# Designing a nanobody against 5-hydroxyisourate hydrolase

The target is a bacterial 5-hydroxyisourate hydrolase: MISIKKILLSLASLPIILSAAEYQLSTHILDISKGGNAKNVKVELYKLENNNQWTKIDEKYTGENGRITDFLPYTNTQNTVSGVYKLKFYTKDYFDKENTKSFYPYIEVGFEASKDQKHYHVPLTLSPFGYSTYRGS

The starting nanobody, numbered sequentially along its chain: QVQLVESGGGLVQPGGSLRLSCAASGSNLRFAAMGWYRQAPGEQRESVASMDPNGLTAYADSVKGRFTISRDNAKNTVALQMNSLKPEDTAVYYCHAFYDNSRYDAEYWGQGTQVTVSS

In silico complex, binder last:
């Protein structure tokens, strides 16, 4: 009596759920001394902890469009981004690559996020000896 | 929608003055980073003066102290006062608006106005 066990490797294609990742914090750097996007600028993200110490939680570089759009990702839970944050922009390194004298070794922008807001945009307009920021949309 | 229209160009003698104006329709300039650019024949377009929504300004070294950017949010215009004009300032001058939001930028250009500084 020949028992033939067919091993059927069912490649059950798991549905690839390619959802667009949702992010709650973006920034943009405009170099108004040149009228262009500031590319390849290092930006660090910090969160203020209960003991009043800053914890670095992310580090990214601005793209060709001067943007970082993927800070503070959702993972599968309710909005958990409430707290006090700061962005640290390494603008001196940017100007040094451009052979441009500048004043700030870096620029830090603190802001408070609440759970009631879905997204924050914290842009920086930049020149060698001045900067500006505002809550963007 | 968004349209930028420059005016105020023309012919002027060295040492003279001109005031350029840029009127916008289809959007509110108070939310834009505004700029003036210029391009001489055979050259790349260069930034001349700019102002962000908060009033931070920047000027090209070649025009600093001679040119002043300003905006009038009630009239939805941006202007460039050009004093002590030099032949090197001869170019087509363009108004530029840069709108930033969380996902992308939107930028708009005027068609340009000719400035000629000639004795």
């Amino acid at each position: 009596m020949i028992s033939i066990k067919k091993i059927l490797l069912s490649l059950a294609s798991l549905p690839i759920i390619l959802s667009a990742a949702e992010y709650q914090l973006s920034t943009h750097i405009l170099d108004i001394s040149k009228g262009g996007n500031a590319k390849n600028v290092k930006v660090e993200l910090y969160k203020l902890e209960n003991n009043n110490q800053w914890t670095k939680i992310d580090e990214k570089y601005t793209g060709e469009n001067g943007r970082i759009t993927d800070f503070l990702p959702y993972t599968n839970t309710q909005n958990t981004v409430s707290g006090v944050y700061k962005l640290k922009f390494y603008t001196k390194d940017y100007f040094d690559k451009e052979n441009t004298k500048s004043f700030y070794p870096y620029i830090e922008v603190g802001f408070e996020a609440s759970k009631d807001q879905k997204h924050y945009h914290v842009p920086l307009t930049l020149s060698p000896f001045g900067y500006s920021t505002y809550r963007g949309s | 929608q968004v349209q930028l229209v420059e005016s105020g160009g023309g012919l002027v003698q060295p040492g003279g003055s001109l005031r350029l104006s840029c009127a916008a329709s289809g959007s509110n300039l108070r939310f834009a980073a505004m700029g003036w650019y210029r391009q001489a024949p055979g050259e790349q377009r260069e930034s001349v003066a700019s102002m962000d929504p908060n009033g931070l300004t920047a000027y090209a070294d070649s025009v600093k102290g001679r040119f002043t950017i300003s905006r009038d949010n009630a009239k939805n215009t941006v202007a460039l006062q050009m004093n002590s004009l030099k032949p090197e300032d001869t170019a087509v001058y363009y108004c530029h608006a840069f709108y930033d939001n969380s996902r992308y930028d939107a930028e708009y250009w005027g068609q340009g106005t000719q400035v000629t500084v000639s004795s």

Every structure and binding effect here is computed by a prediction model, not measured.

## Step 1: P53T, L56I and D105K

In the binder's CDR2, Pro53 rests on target Tyr134, and Leu56 on target Ile32, Gly130 and Tyr131. CDR3's Asp105 grazes target Asn37 and Arg67. Is there any binding benefit from these mutations?

None: predicted binding is far worse. With no reliable pose to inspect, the cause is unclear.

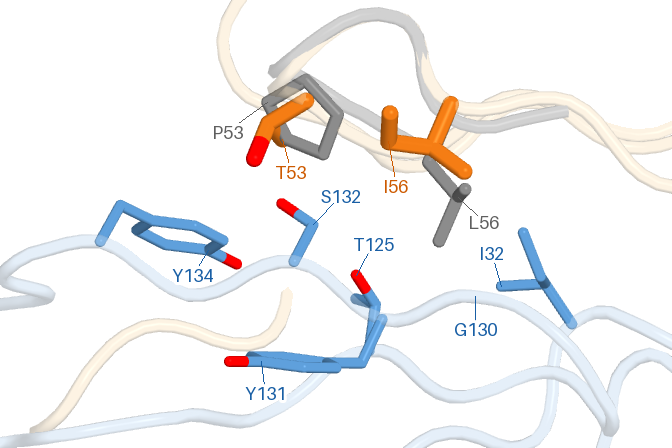
L56I and P53T overlaid on the parent's pose near target Ile32, Tyr131 and Tyr134, with old side chains gray, new ones orange and target residues blue. Here and below, any dashes link polar atoms that lie close in one sampled model; the text goes by what most predictions agree on, which may be fewer bonds.

## Step 2: S50F and D52N

In CDR2, Ser50 hydrogen-bonds to the target's Ile32 backbone, and Asp52 to target Thr125 and Ser132. Does this variant bind worse than the parent sequence?

Yes, it is predicted to. Phe50 meets target Leu30, Ile32 and Thr125 but loses the backbone bond. Asn52 bonds only to Ser132, and binder Asn54 loses its hydrogen bonds. A weakened polar network may be responsible, through either mutation.

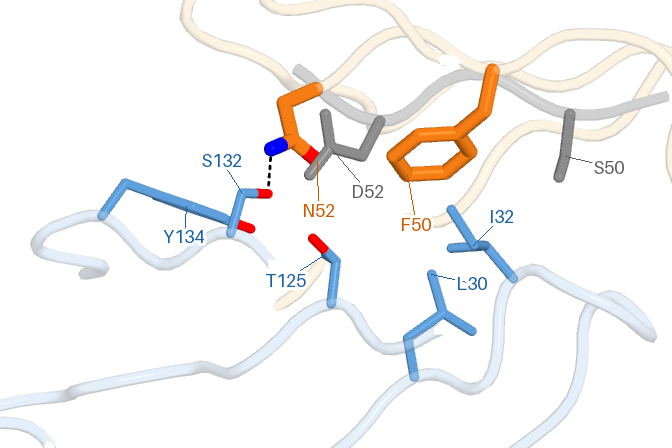
D52N and S50F near target Ile32, Thr125 and Ser132.

## Step 3: D52A

This mutation trims away the carboxylate that bonds to target Thr125 and Ser132. Would dropping it from the panel mean missing a better binder?

No, predicted binding falls sharply. The model cannot place the binder with confidence, suggesting that Asp52's hydrogen bonds anchor the interface.

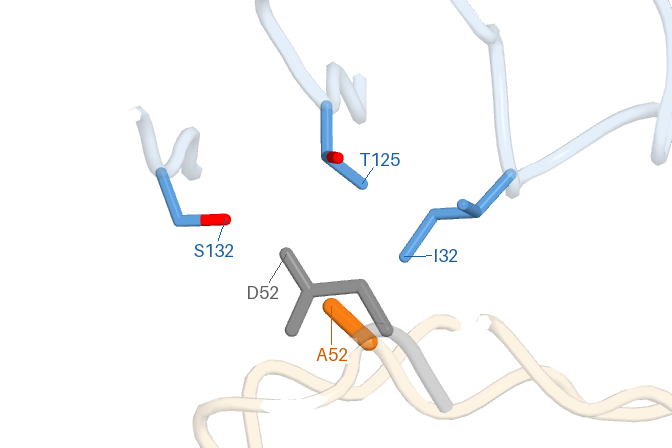
D52A near target Thr125 and Ser132.

## Step 4: N54T, F98T and S102Y

CDR2's Asn54 bonds to target Ser132 and the Thr133 backbone. In CDR3, Phe98 lies against target His28 and Leu30, while Ser102 touches target His119 and His121 and bonds to Ser137. Is this variant worth synthesizing for tighter binding?

No, it is expected to bind worse. Thr54 keeps only the Ser132 bond, Tyr102 trades the Ser137 bonds for a backbone bond to target Arg67, and Thr98 loses contact. Losing the aromatic ring at 98 is one plausible cause.

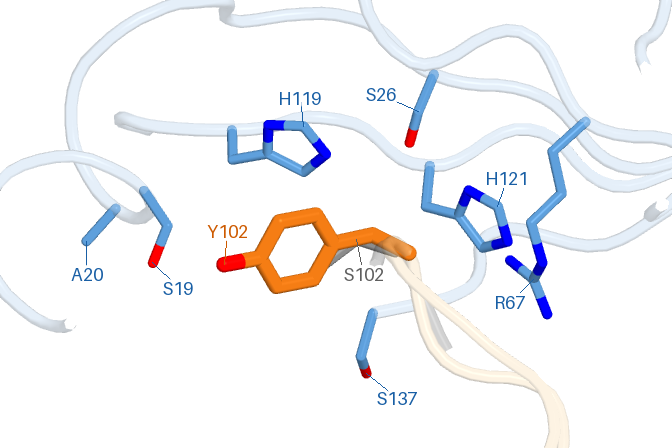
S102Y near target Arg67, His119, His121 and Ser137.

## Step 5: R30I, P53L and S102A

CDR1's Arg30 has no lasting target contact. Pro53 touches target Tyr134, and Ser102 sits by target His119, His121 and Ser137. Does binding gain anything here?

Yes, there is a predicted benefit, and this becomes the parent sequence. Binder Ile30 stays out of contact, Leu53 still meets Tyr134, and Ala102 retains His121 and the backbone-to-backbone bond with Ser137. These contacts do not explain the gain or single out a mutation.

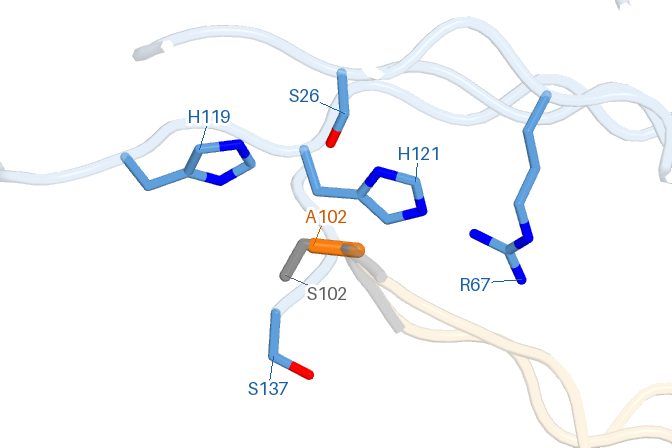
S102A near target His119, His121 and Ser137.

## Step 6: A32V

The binder's Ala32, in CDR1, does not consistently reach the target. Is the valine variant a worse binder than the parent sequence?

No, it is predicted to be better, and it is carried forward. Val32 reaches target Tyr134, probably filling space beside the ring with nonpolar surface. Binder Asp105 also gains a salt bridge to target Arg67, although binder Ser50 and Tyr104 each lose a hydrogen bond.

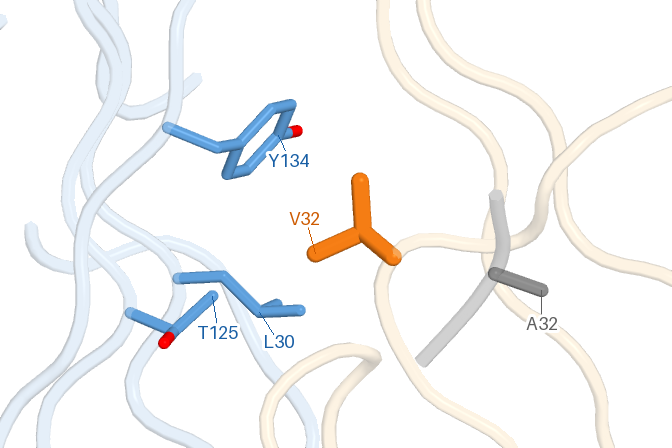
A32V near target Leu30 and Tyr134, with the old binder laid onto the new pose.

## Step 7: S50R and L56A

Ser50 now rests against target Ile32, while Leu56 covers target Ile32, Gly130 and Tyr131. Would skipping this pair mean passing up a better binder?

No, modelled binding declines. Arg50 touches target Gly35 instead, and Ala56 only brushes Ile32 and target Ser132. Reduced hydrophobic cover around Ile32 is a likely cost, though neither mutation is tested alone.

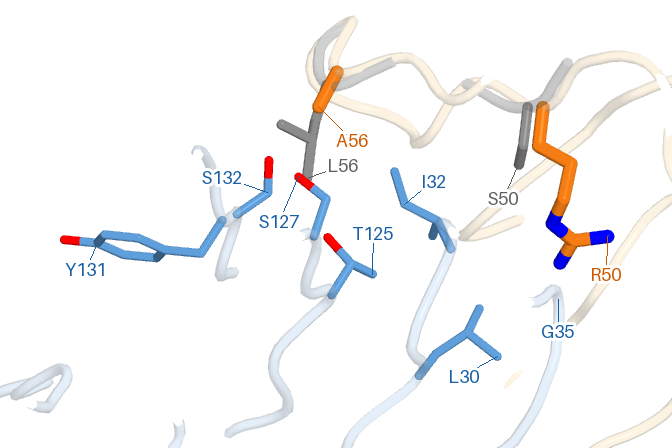
L56A and S50R near target Ile32, Gly35 and Tyr131.

## Step 8: N54L

Asn54 hydrogen-bonds to target Ser132 and the Thr133 backbone. Is a leucine here worth making if the goal is tighter binding?

Probably not; predicted binding looks unchanged, so the parent sequence stays. Leu54 leans on Ser132 without either bond, suggesting that these bonds are dispensable or that nonpolar contact compensates.

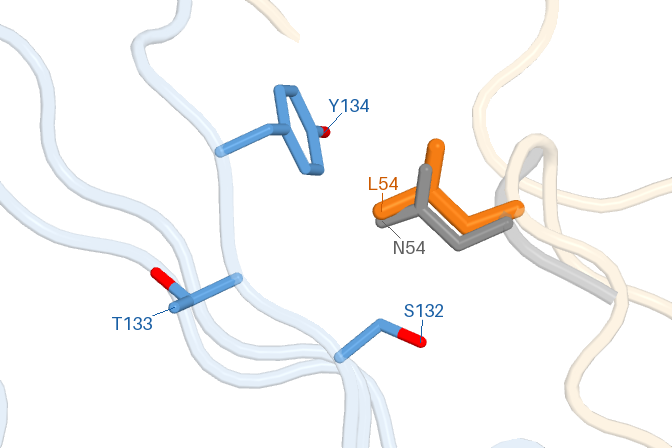
N54L near target Ser132 and Thr133.

## Step 9: L56N, F98L and D100N

Leu56 covers target Ile32, Gly130 and Tyr131, and Phe98 covers target His28 and Leu30. CDR3's Asp100 bonds to target His28 and His121 and forms a salt bridge with Arg67. Do these mutations bring any binding benefit?

No, together they are a predicted liability. Asn56 gains a bond to target Ser127 but leaves Ile32. Leu98 keeps only Leu30, and Asn100 only His28. The lost packing and charge pairing probably outweigh the new hydrogen bonds.

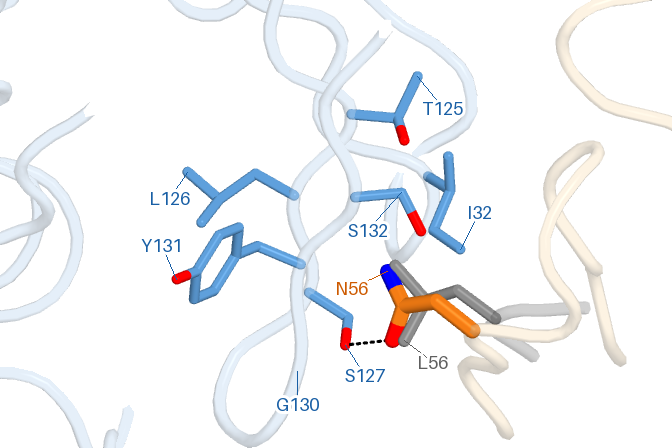
L56N near target Ile32, Ser127 and Tyr131.

## Step 10: D52E and R103K

Asp52 bonds to target Thr125 and Ser132, while CDR3's Arg103 just skims target Arg67. Both mutations preserve charge. Is binding worse than with the parent sequence?

Yes, the prediction is worse. Glu52 keeps both bonds and adds contact with target Ile32, and Lys103 remains peripheral. The contacts offer no explanation, though glutamate's extra length may fit less comfortably.

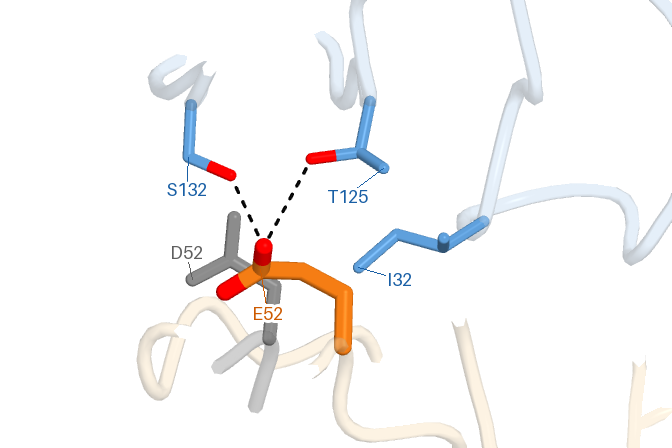
D52E near target Ile32, Thr125 and Ser132.

## Step 11: V32N and D100F

Binder Val32 touches target Tyr134, and Asp100 engages target His28, His121 and Arg67. Would leaving this variant out cost us a better binder?

No, it is expected to bind less well. Asn32 hydrogen-bonds to Tyr134, and Phe100 spreads over target His28, Leu30, Pro123, Thr125 and Tyr134. That broad contact may not repay the loss of Asp100's hydrogen bonds and salt bridge, though V32N could also contribute.

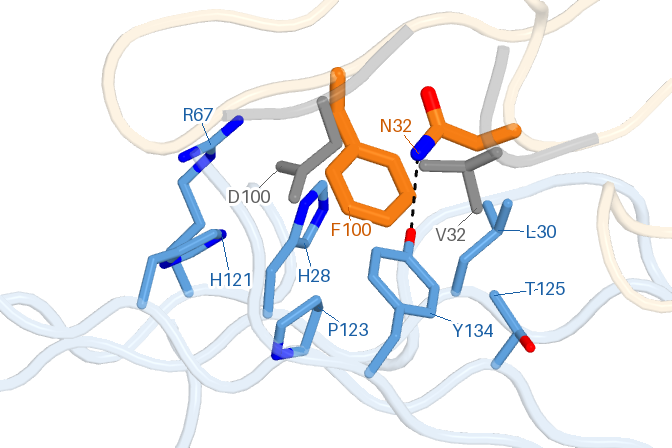
D100F and V32N near target His28, Arg67, His121 and Tyr134.

## Step 12: N28D

The binder's Asn28, in CDR1, makes no persistent contact with the target. Is an aspartate here worth synthesizing?

Probably not; computed binding is about the same, and the mutation is not kept. Asp28 also stays clear of the target, so its charge presumably finds no partner.

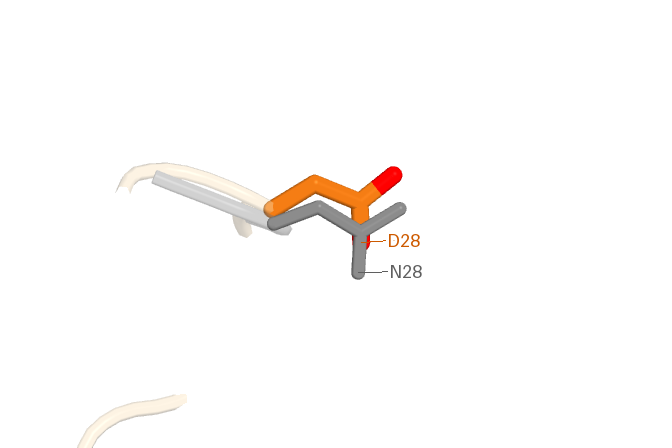
N28D, with no target residue close enough to be drawn.

## Step 13: F98Y

Phe98 lies against target His28 and Leu30. Does adding a hydroxyl to its ring benefit binding?

The model predicts neither benefit nor harm, so Phe98 stays. Tyr98 preserves the packing and adds hydrogen bonds to target His28 and Asn37. These may merely replace bonds to water.

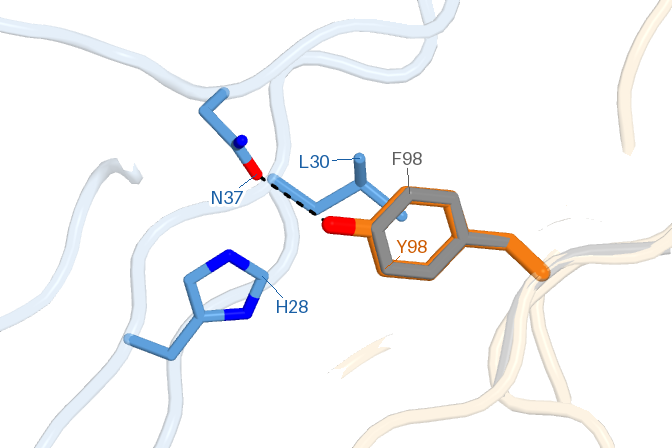
F98Y near target His28, Leu30 and Asn37.

## Step 14: A33F and E107R

CDR1's Ala33 lightly touches target Leu30 and Ile32, while CDR3's Glu107 has no regular target partner. Is this variant weaker than the parent sequence?

No, it is predicted to bind better, and both mutations are kept. Phe33 settles against target Leu30, Ile32 and Gly35, and Arg107 bonds to the Gly35 backbone. Binder Ser50 and Tyr104 regain their hydrogen bonds. Fuller hydrophobic packing, the new bond or both could explain the gain.

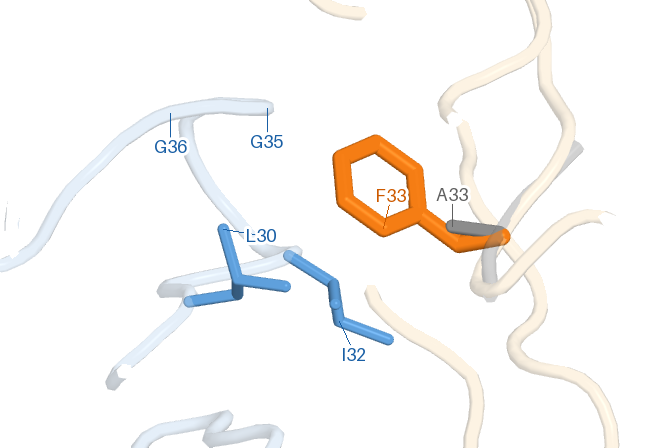
A33F near target Leu30, Ile32 and Gly35.

## Step 15: D52R

A long, positive side chain replaces the aspartate bonded to target Thr125 and Ser132. Would dropping this variant mean overlooking a better binder?

No, predicted binding is far worse, and no dependable pose emerges. Together with the alanine, asparagine and glutamate variants, this suggests the site favors a short, acidic hydrogen-bond acceptor.

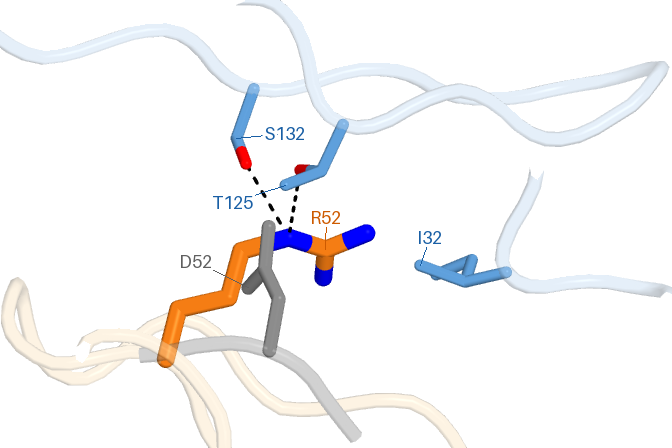
D52R near target Thr125 and Ser132.

## Step 16: D105F

Asp105 now touches target His28 and forms a salt bridge with target Arg67. Is a phenylalanine here worth making for tighter binding?

Probably not; predicted binding is comparable, so Asp105 remains. Phe105 lies against target His28, Asn65 and Arg67, and this packing may offset the lost salt bridge.

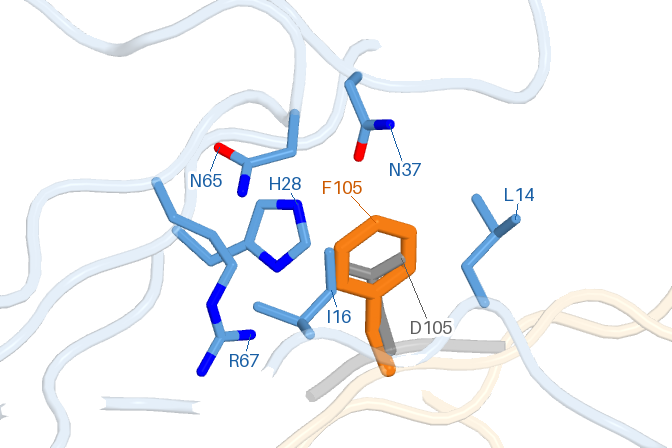
D105F near target His28, Asn65 and Arg67, with the old binder laid onto the new pose.

## What this target wants from a binder

The best design comes from step 14 and carries R30I, A32V, A33F, P53L, S102A and E107R. Its interface is confidently modelled, and its predicted binding is far better than the starting nanobody's.

Its sequence is: QVQLVESGGGLVQPGGSLRLSCAASGSNLIFVFMGWYRQAPGEQRESVASMDLNGLTAYADSVKGRFTISRDNAKNTVALQMNSLKPEDTAVYYCHAFYDNARYDARYWGQGTQVTVSS

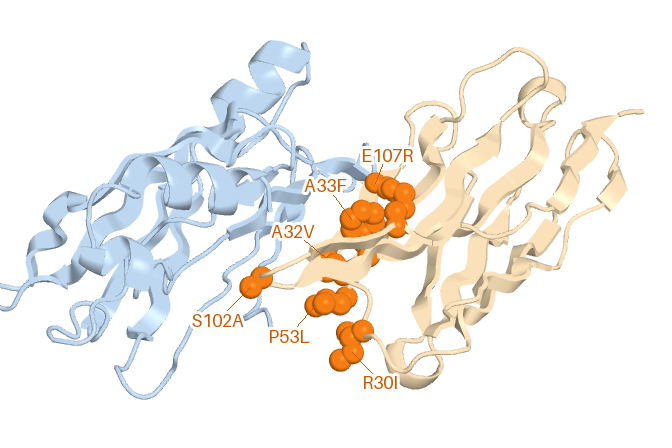
The whole final complex, with the target pale blue, the binder pale orange and side chains that differ from the start as orange spheres.

The predictions most clearly favor aspartate at binder position 52, bonded to target Thr125 and Ser132. They also favor nonpolar cover over target Leu30, Ile32 and Tyr134, supplied by binder Val32, Phe33, Leu53, Leu56 and an aromatic ring at 98. Among these, only valine shows a gain on its own.

Combined mutations give more tentative support to small residues at binder positions 50 and 102, Asp100 facing target His28, Arg67 and His121, and Arg107 reaching the target's Gly35 backbone. Binder positions 28, 54 and 105 tolerate the single substitutions tried there.

The predictions argue against replacing Asp52 and, less firmly, against enlarging Ser50, shrinking Leu56 or Phe98, or removing Asp100's charge. Extra contacts alone do not guarantee better predicted binding.